The target was a DUF2380 domain-containing protein from Rhodospirillales.

Target sequence: MRTLRKTAIAGLFVGLTALSGTAYAEPLKILLLPFSFFDTSGEPRDQSADHARRLAAITSDLAAKIEAQGLFEVVVAPADAPPCPAGDNDCVLGLARRAGADLILTGAVQKVSTMATQLWVGAFDAGNGKRVFYNQLSFRGDTDQSWQRATAFLFDQLAADPPKKS

Starting minibinder sequence: NMTPDEKKAEAQKKKLEEFAKQNGISFKFYFDPKTKDIEYYYAVANNDPRIKKEFDKYIEKVLQ

Folding the sequences together gives this model.
Amino acid sequence: MRTLRKTAIAGLFVGLTALSGTAYAEPLKILLLPFSFFDTSGEPRDQSADHARRLAAITSDLAAKIEAQGLFEVVVAPADAPPCPAGDNDCVLGLARRAGADLILTGAVQKVSTMATQLWVGAFDAGNGKRVFYNQLSFRGDTDQSWQRATAFLFDQLAADPPKKS
Amino acid sequence: NMTPDEKKAEAQKKKLEEFAKQNGISFKFYFDPKTKDIEYYYAVANNDPRIKKEFDKYIEKVLQ
């Protein structure tokens, strides 16, 4: 007289397989175009070679920062595309379409005086040409360092309020 | 431990930062104690040209 039943309840916790839903859209593709330069300072010294080098550095530095942070995918213009004439918006939109870009970023640098410089930047929806980002940056200096710091400041503005498709 | 030039630059920076904060201005200020060079960078909210003009005048006054 005595029956003992042992019931061992093995609690089996099924391992949590996180279904990492990779439903993330790929980052928007952005085409960086060359910046224009206007010298209204009246300074007689020829600085055109320095300014041309610094203009190109804006684009390469922005591309590196954008890619390092994964903000956008940077795309390049088709190798066989001719440069667009200044102010030709239809040419620019066609170039962006051929590059597969979602966004276009470009701008202008104006040397206002010997020391004062402005940088204007816009980003545009490549599908409809609508401006989706605009900023005017002002700085003092016309050196490699001053332009490098201006580019870093521009990137901080972009990262704080990334352009979106409209 | 700050030199007189560094103390002056810090006071200038604080005045400009306070104006920038009160007026919706993103602002960065650099002082190089070796060269005594000042660099600054700013963007005005909504690119308001009235505020930009006012800040440019104030910068000139502060850095005189």

All structures and outcomes reported here were computed, and none reflects a measured affinity.

## Variant 1: K28M

The K28M variant's predicted grip on the target was far looser than that of the starting design, the first incumbent. K28, in the binder's first strand, lay against F153 on a target helix, and methionine kept that contact. The substitution removed a positive charge while retaining a long, flexible side chain. The charge may have mattered, but the contacts did not explain the loss.

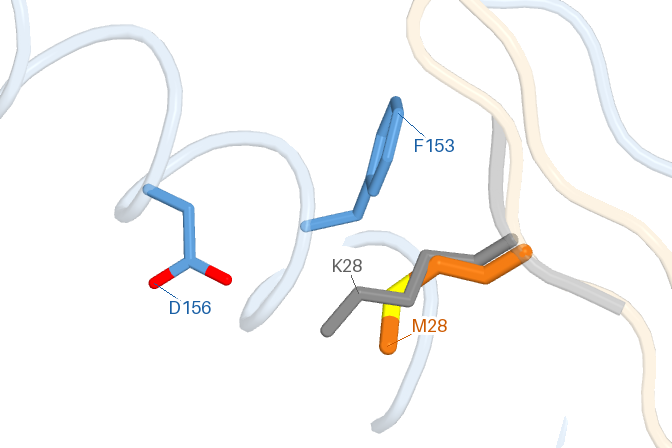
K28M is shown near target F153 and D156, with the old side chain in gray, the new one in orange and target residues in blue. Only one of the repeated predictions is pictured each time, with dashes for its possible hydrogen bonds; the discussion ignores those that don't recur across predictions.

## Variant 2: S26T

Following S26T, the modelled complex was about as stable as the incumbent's. Both serine and threonine at this first-strand position rested against target F153, so the added methyl group apparently offered little. Elsewhere, binder E39 gave up a hydrogen bond to target Q145 and settled against target S146. The starting design was retained.

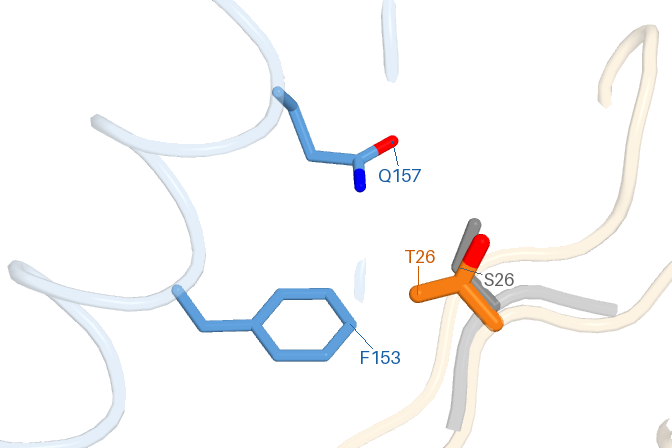
S26T is shown with target F153 and Q157.

## Variant 3: A43G

A43G in the binder gave a design predicted to bind more poorly than the incumbent. A43, in the second strand, only grazed target N135, Q136, F153 and Q157. Glycine was similarly peripheral, brushing L137 in place of N135. Since little direct contact was at stake, the cost may have come from glycine's flexibility, which tends to destabilize strands, or from leaving this space emptier.

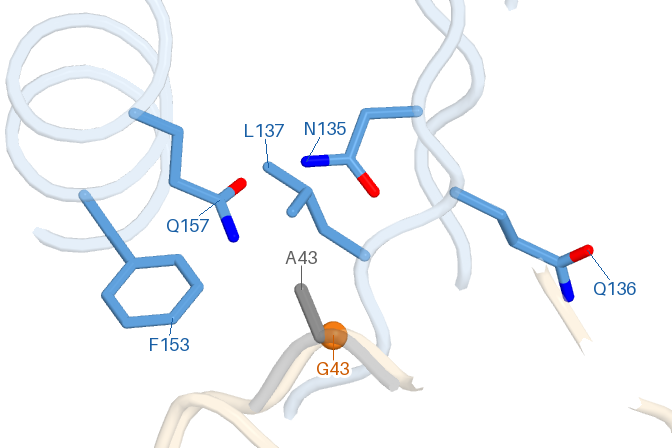
A43G is shown among target N135, Q136, L137, F153 and Q157.

## Variant 4: Y42K

In the presence of Y42K, predicted binding to the target appeared diminished. Y42, in the second strand, paired with target S138 through a backbone hydrogen bond and also lay against that residue. Lysine preserved both interactions. Binder K52 gained a hydrogen bond to target Q136, and binder E39 shifted from target Q145 to S146. These contacts gave no clear reason for the decline, although a flat aromatic ring may support paired strands better than a flexible, charged chain.

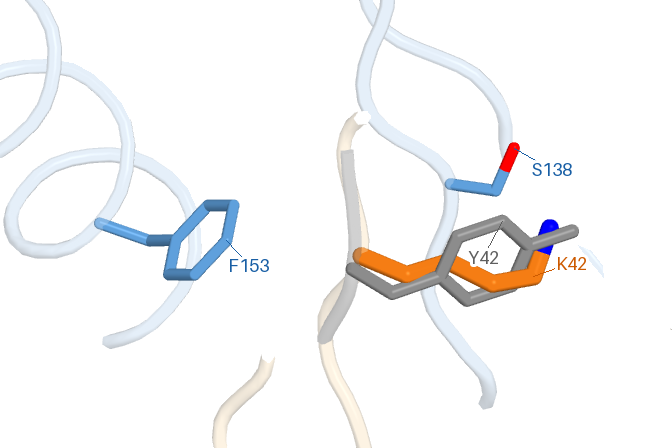
Y42K is shown with target S138 and F153.

## Variant 5: S26D

The S26D variant's computed grip on the target was tighter than before. Aspartate kept the contact that serine had made with target F153 and added a hydrogen bond to Q157, one turn along the same helix. A carboxylate is a good acceptor for a glutamine amide, and this bond, which threonine had not formed, plausibly explained the gain. Binder E39 again moved from target Q145 to S146, but that shift had also occurred without any benefit. S26D was carried forward in the new incumbent.

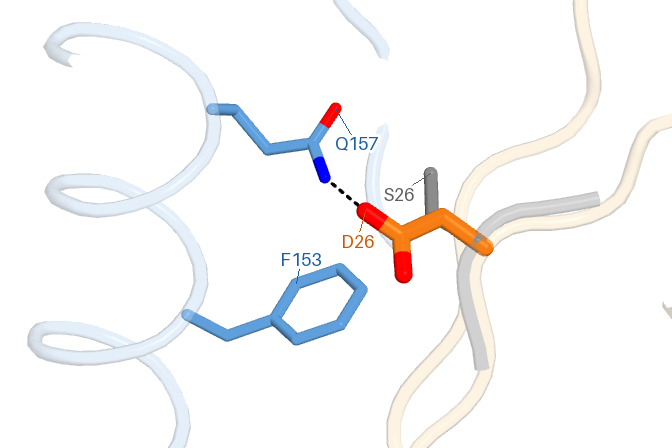
S26D is shown beside target F153 and Q157.

## Variant 6: Y30E

Following Y30E, the predicted complex was much less stable. Y30, in the first strand, had lain against target R149, whereas glutamate scarcely reached it and formed no salt bridge. Binder Y41 also lost its packing and hydrogen bond with target S146, and binder A43 lost the contact it had in the incumbent with target F153. Binder E39 regained its bond to target Q145. The ring probably offered arginine a broad surface and helped seat neighboring residues, roles that an opposite charge alone did not fill.

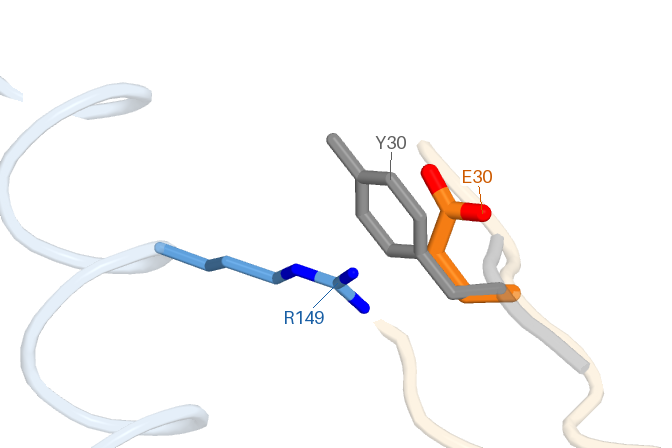
Y30E is shown with target R149.

## Variant 7: K52P

K52P in the binder was predicted to make a far poorer binder than the incumbent. K52, in the second helix, had only marginal contact with target Q118, Q136 and S138, yet with proline no reliable bound arrangement emerged. Proline lacks the backbone amide hydrogen that a helix needs, so distortion of the binder was a likelier cause than the loss of those light contacts.

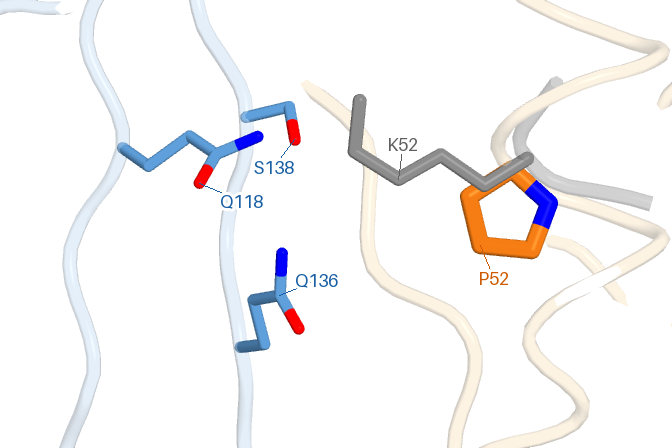
K52P is shown near target Q118, Q136 and S138.

## Variant 8: E39K

With E39K present, computed binding appeared greatly diminished. E39, in the second strand, had formed a salt bridge with target R149 and rested against target S146. The lysine variant could not be placed on the target with confidence. Reversing the charge presumably turned an attraction into a repulsion in a region that held both target R149 and R140.

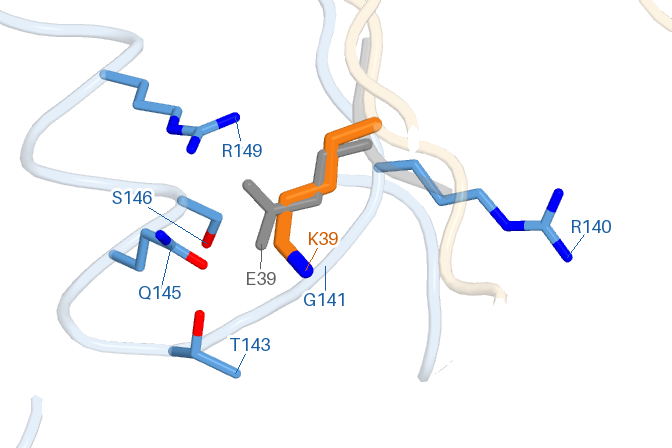
E39K is shown among target R140, G141, T143, Q145, S146 and R149.

## Variant 9: I38Q

The I38Q variant's modelled hold on the target was far looser than before. I38, in the second strand, had made a hydrogen bond to target R140 through its backbone, whereas glutamine left only a glancing contact. Because the bond did not involve the isoleucine side chain, the effect was probably indirect, with glutamine altering how this part of the strand was positioned.

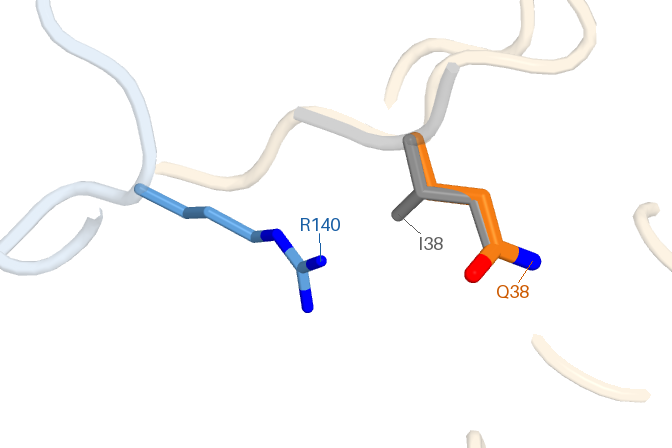
I38Q is shown with target R140.

## Variant 10: A43H

Following A43H, the complex was predicted to be more stable. Alanine in the incumbent had packed only against target F153. Histidine lay against N135, F153 and Q157 and hydrogen-bonded to the backbone of Q136, thereby linking the target's strand and helix. Binder N47, in a loop, exchanged packing on target Y134 for a hydrogen bond to its backbone and contact with target N135, while binder K52 came to rest on target Q136. A compact ring with polar nitrogens apparently suited this partly aromatic, partly polar space. A43H joined S26D in the incumbent.

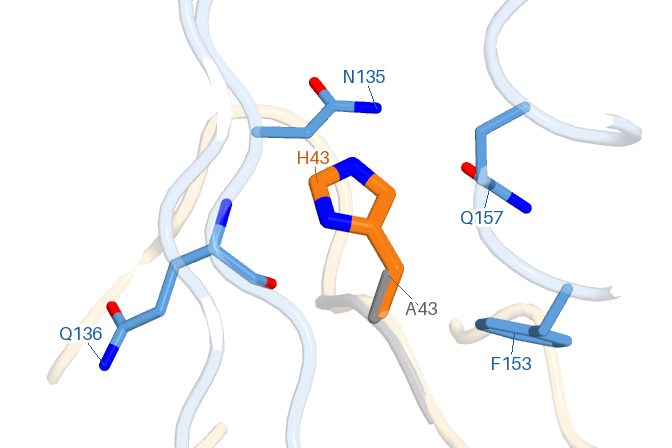
A43H is shown among target N135, Q136, F153 and Q157.

## Variant 11: H43F

H43F in the binder left it likely on par with the incumbent in predicted binding. Phenylalanine could not keep histidine's hydrogen bond to the target Q136 backbone, but it packed more widely, against N135, Q136, L137, F153, L154 and Q157. Binder N47 and K52 lost the contacts they had gained with histidine, and N47 returned to packing on target Y134. Added hydrophobic contact seemed to offset the lost polar interactions. Histidine was retained.

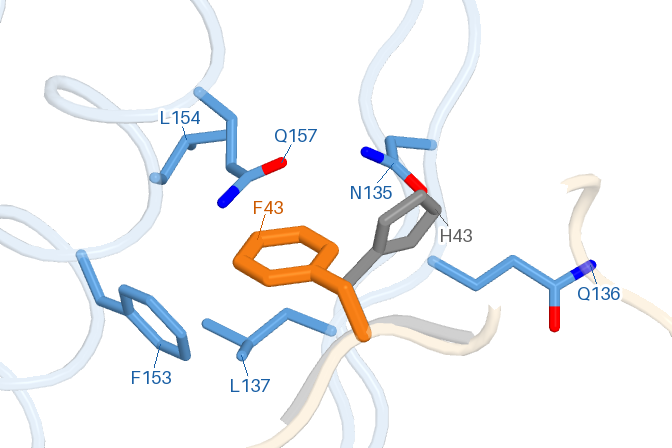
H43F is shown among target N135, Q136, L137, F153, L154 and Q157.

## Variant 12: H43N

In the presence of H43N, modelled binding appeared sharply diminished. Asparagine kept the hydrogen bond to the target Q136 backbone and both touched and hydrogen-bonded to Q157, but it no longer packed on N135 or F153. Binder E39 also moved from target G141 and S146 toward Q145. Together with the phenylalanine result, this suggested that filling the space beside target F153 with a ring mattered more than hydrogen bonding.

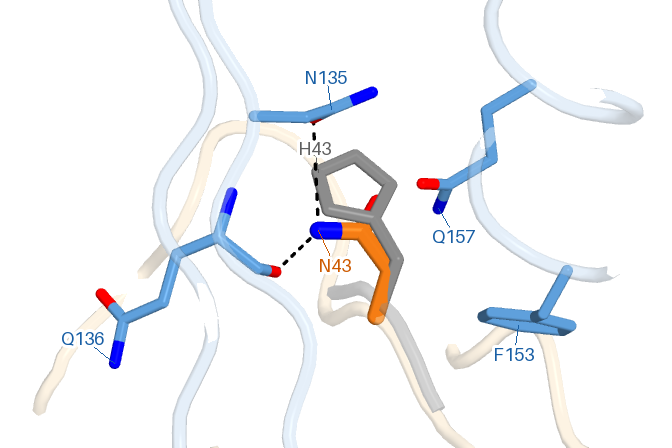
H43N is shown with target N135, Q136, F153 and Q157.

## Variant 13: Y40W

The Y40W variant's predicted grip on the target was looser than before. Y40, in the second strand, lay against target R140 and paired with it backbone to backbone. Tryptophan kept both interactions and extended onto target S138 and F139. Binder H43 gained a hydrogen bond to target N135, but binder E39 lost its contact with target G141 and its hydrogen bond to S146. The bulkier ring may have displaced its neighbor, so broader contact did not mean a better fit.

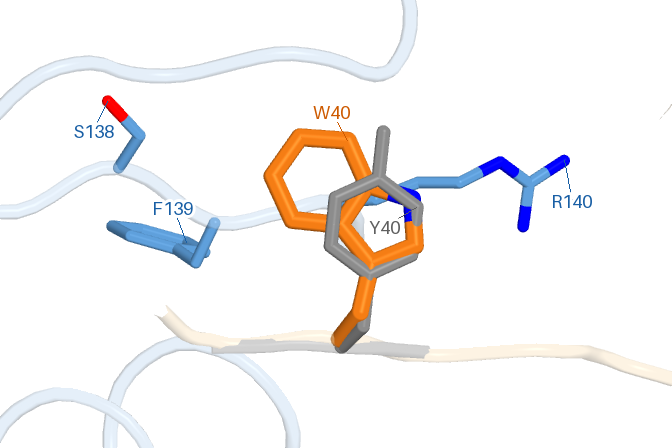
Y40W is shown against target S138, F139 and R140.

## Variant 14: Y41D

Following Y41D, the computed complex was less stable. Y41, in the second strand, had nestled among target F139, S146, R149, A150 and F153, with a hydrogen bond to the S146 backbone. Of these, aspartate reached only F153. The hydrogen bonds from binder E39 to target S146 and from binder H43 to target Q136 also disappeared, although H43 gained one to target N135. A short, charged side chain was probably ill suited to this largely hydrophobic pocket, even with R149 nearby.

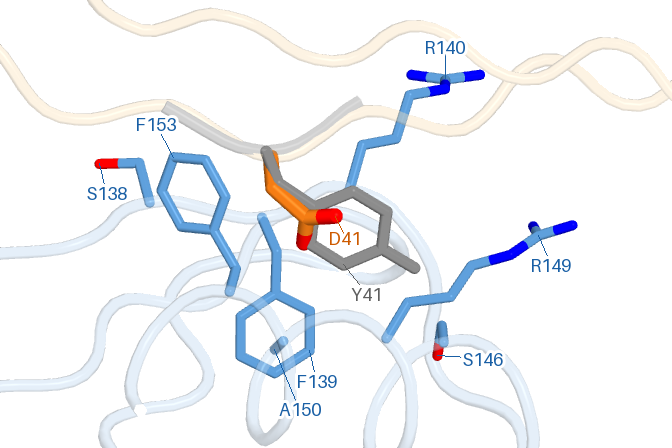
Y41D is shown with target S138, F139, R140, S146, R149, A150 and F153.

## Variant 15: I38R

I38R in the binder gave predicted binding roughly level with the incumbent's. Like isoleucine, and unlike glutamine, arginine preserved the hydrogen bond from the binder backbone to target R140. The outcomes at this position thus tracked that bond more closely than side-chain charge or hydrophobicity, though the contacts did not reveal why only glutamine lost it. Isoleucine was retained.

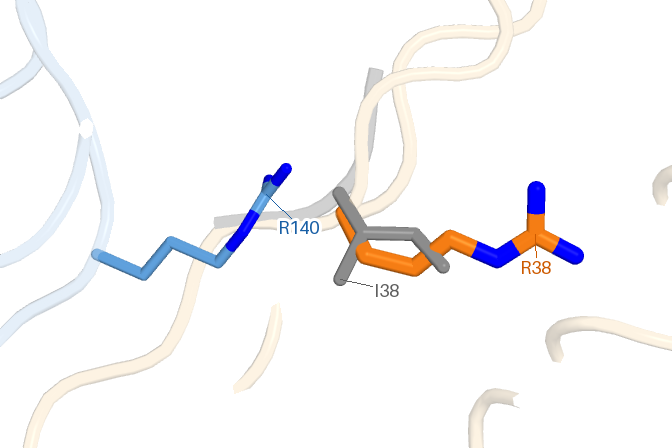
I38R is shown beside target R140.

## Variant 16: Y40N

With Y40N present, predicted binding appeared severely diminished. Tyrosine had provided both side-chain contact and backbone pairing with target R140, and the asparagine variant yielded no dependable model of the complex. Asparagine offers little surface to an arginine and is a poor strand former, either of which could have undermined the pairing. Given the milder loss with tryptophan, the position seemed to favor an aromatic ring of about tyrosine's size.

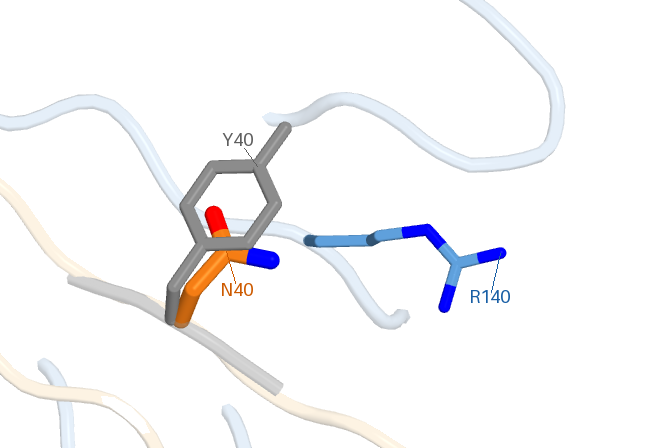
Y40N is shown with target R140.

## Variant 17: E39M

The E39M variant's modelled grip on the target was much looser than before. In the incumbent, E39 touched target G141 and S146, hydrogen-bonded to S146 and formed the salt bridge with R149. Methionine merely lay against Q145 and R149, and binder K52 lost its contact with target Q136. Since a neutral replacement incurred a large loss, as a positive one had, the carboxylate itself was probably important.

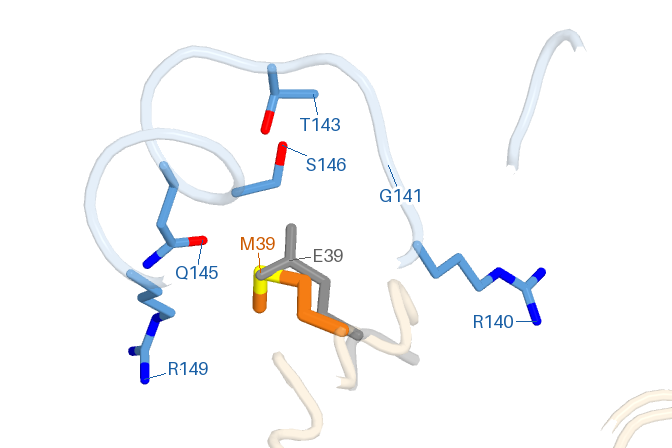
E39M is shown among target R140, G141, T143, Q145, S146 and R149.

## Variant 18: H43Y

Following H43Y, the complex was computed to be less stable. Tyrosine packed on target N135, L137, F153 and Q157 and hydrogen-bonded to N135, but it lacked histidine's bond to the Q136 backbone. Binder E39 lost its contact with target G141 and its hydrogen bond to S146, and binder N47 shifted from target N135 to Y134. Because phenylalanine had been tolerated, the extra hydroxyl may have made the ring too long to fit without shifting the interface.

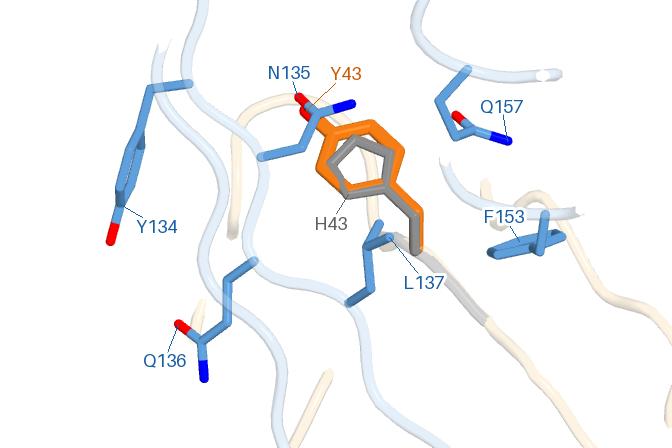
H43Y is shown among target Y134, N135, Q136, L137, F153 and Q157.

## Variant 19: D26S

D26S in the binder was predicted to leave it about on par with the incumbent. Both residues rested against target F153, and in this background aspartate no longer made its earlier hydrogen bond to target Q157. Binder H43 now lay against Q157, which may have made the aspartate's contribution redundant. The incumbent kept D26.

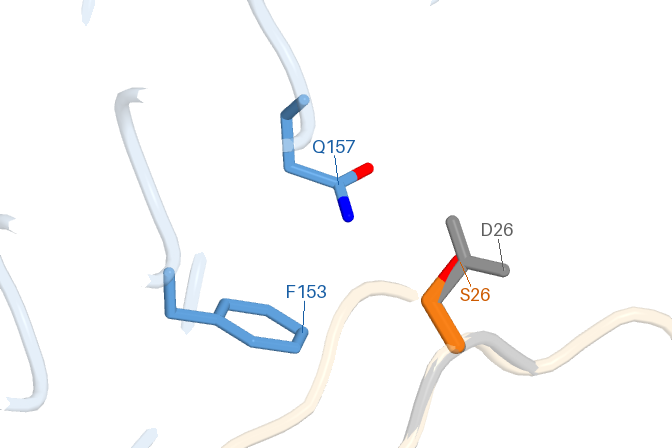
D26S is shown with target F153 and Q157.

## Final design and target preferences

The best design overall carried S26D+A43H and was predicted to bind far better than the starting design, with a confidently modelled interface.

Final sequence: NMTPDEKKAEAQKKKLEEFAKQNGIDFKFYFDPKTKDIEYYYHVANNDPRIKKEFDKYIEKVLQ

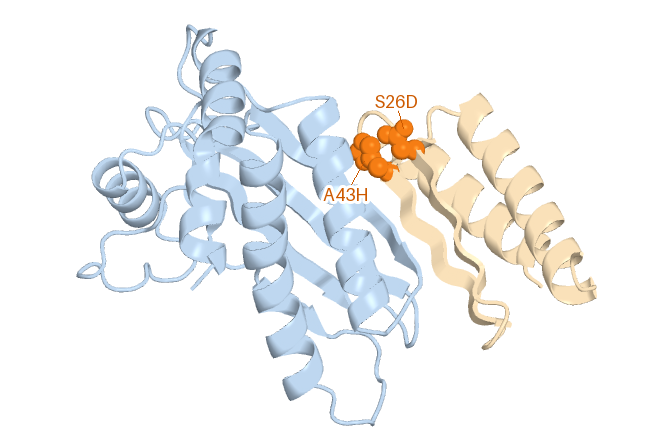
The whole final complex is shown with the target in pale blue, the binder in pale orange and the side chains that differ from the start as orange spheres.

The predictions favored a binder strand that paired with target S138 and R140 while presenting side chains to the helix bearing S146, R149, F153 and Q157. Tyrosines were preferred at binder positions 40 and 42 for the pairing, at 41 for the pocket between target F139 and the helix, and at 30 for covering target R149. Binder position 39 called for a negative charge, supplied by glutamate, opposite that same arginine. Position 43 was best filled by histidine or phenylalanine beside target F153, whereas smaller residues and tyrosine fared worse.

At binder position 38, isoleucine and arginine both maintained the backbone bond to target R140, while glutamine did not. Lysine was favored over methionine at 28 for reasons that remained unclear. Position 26 accepted small polar residues, with aspartate showing an advantage only before histidine was introduced at 43.

The predictions argued against removing or reversing the charge at binder position 39, replacing the interface tyrosines with charged or small polar residues, enlarging position 40 to tryptophan, and placing glycine in the pairing strand or proline in the second helix.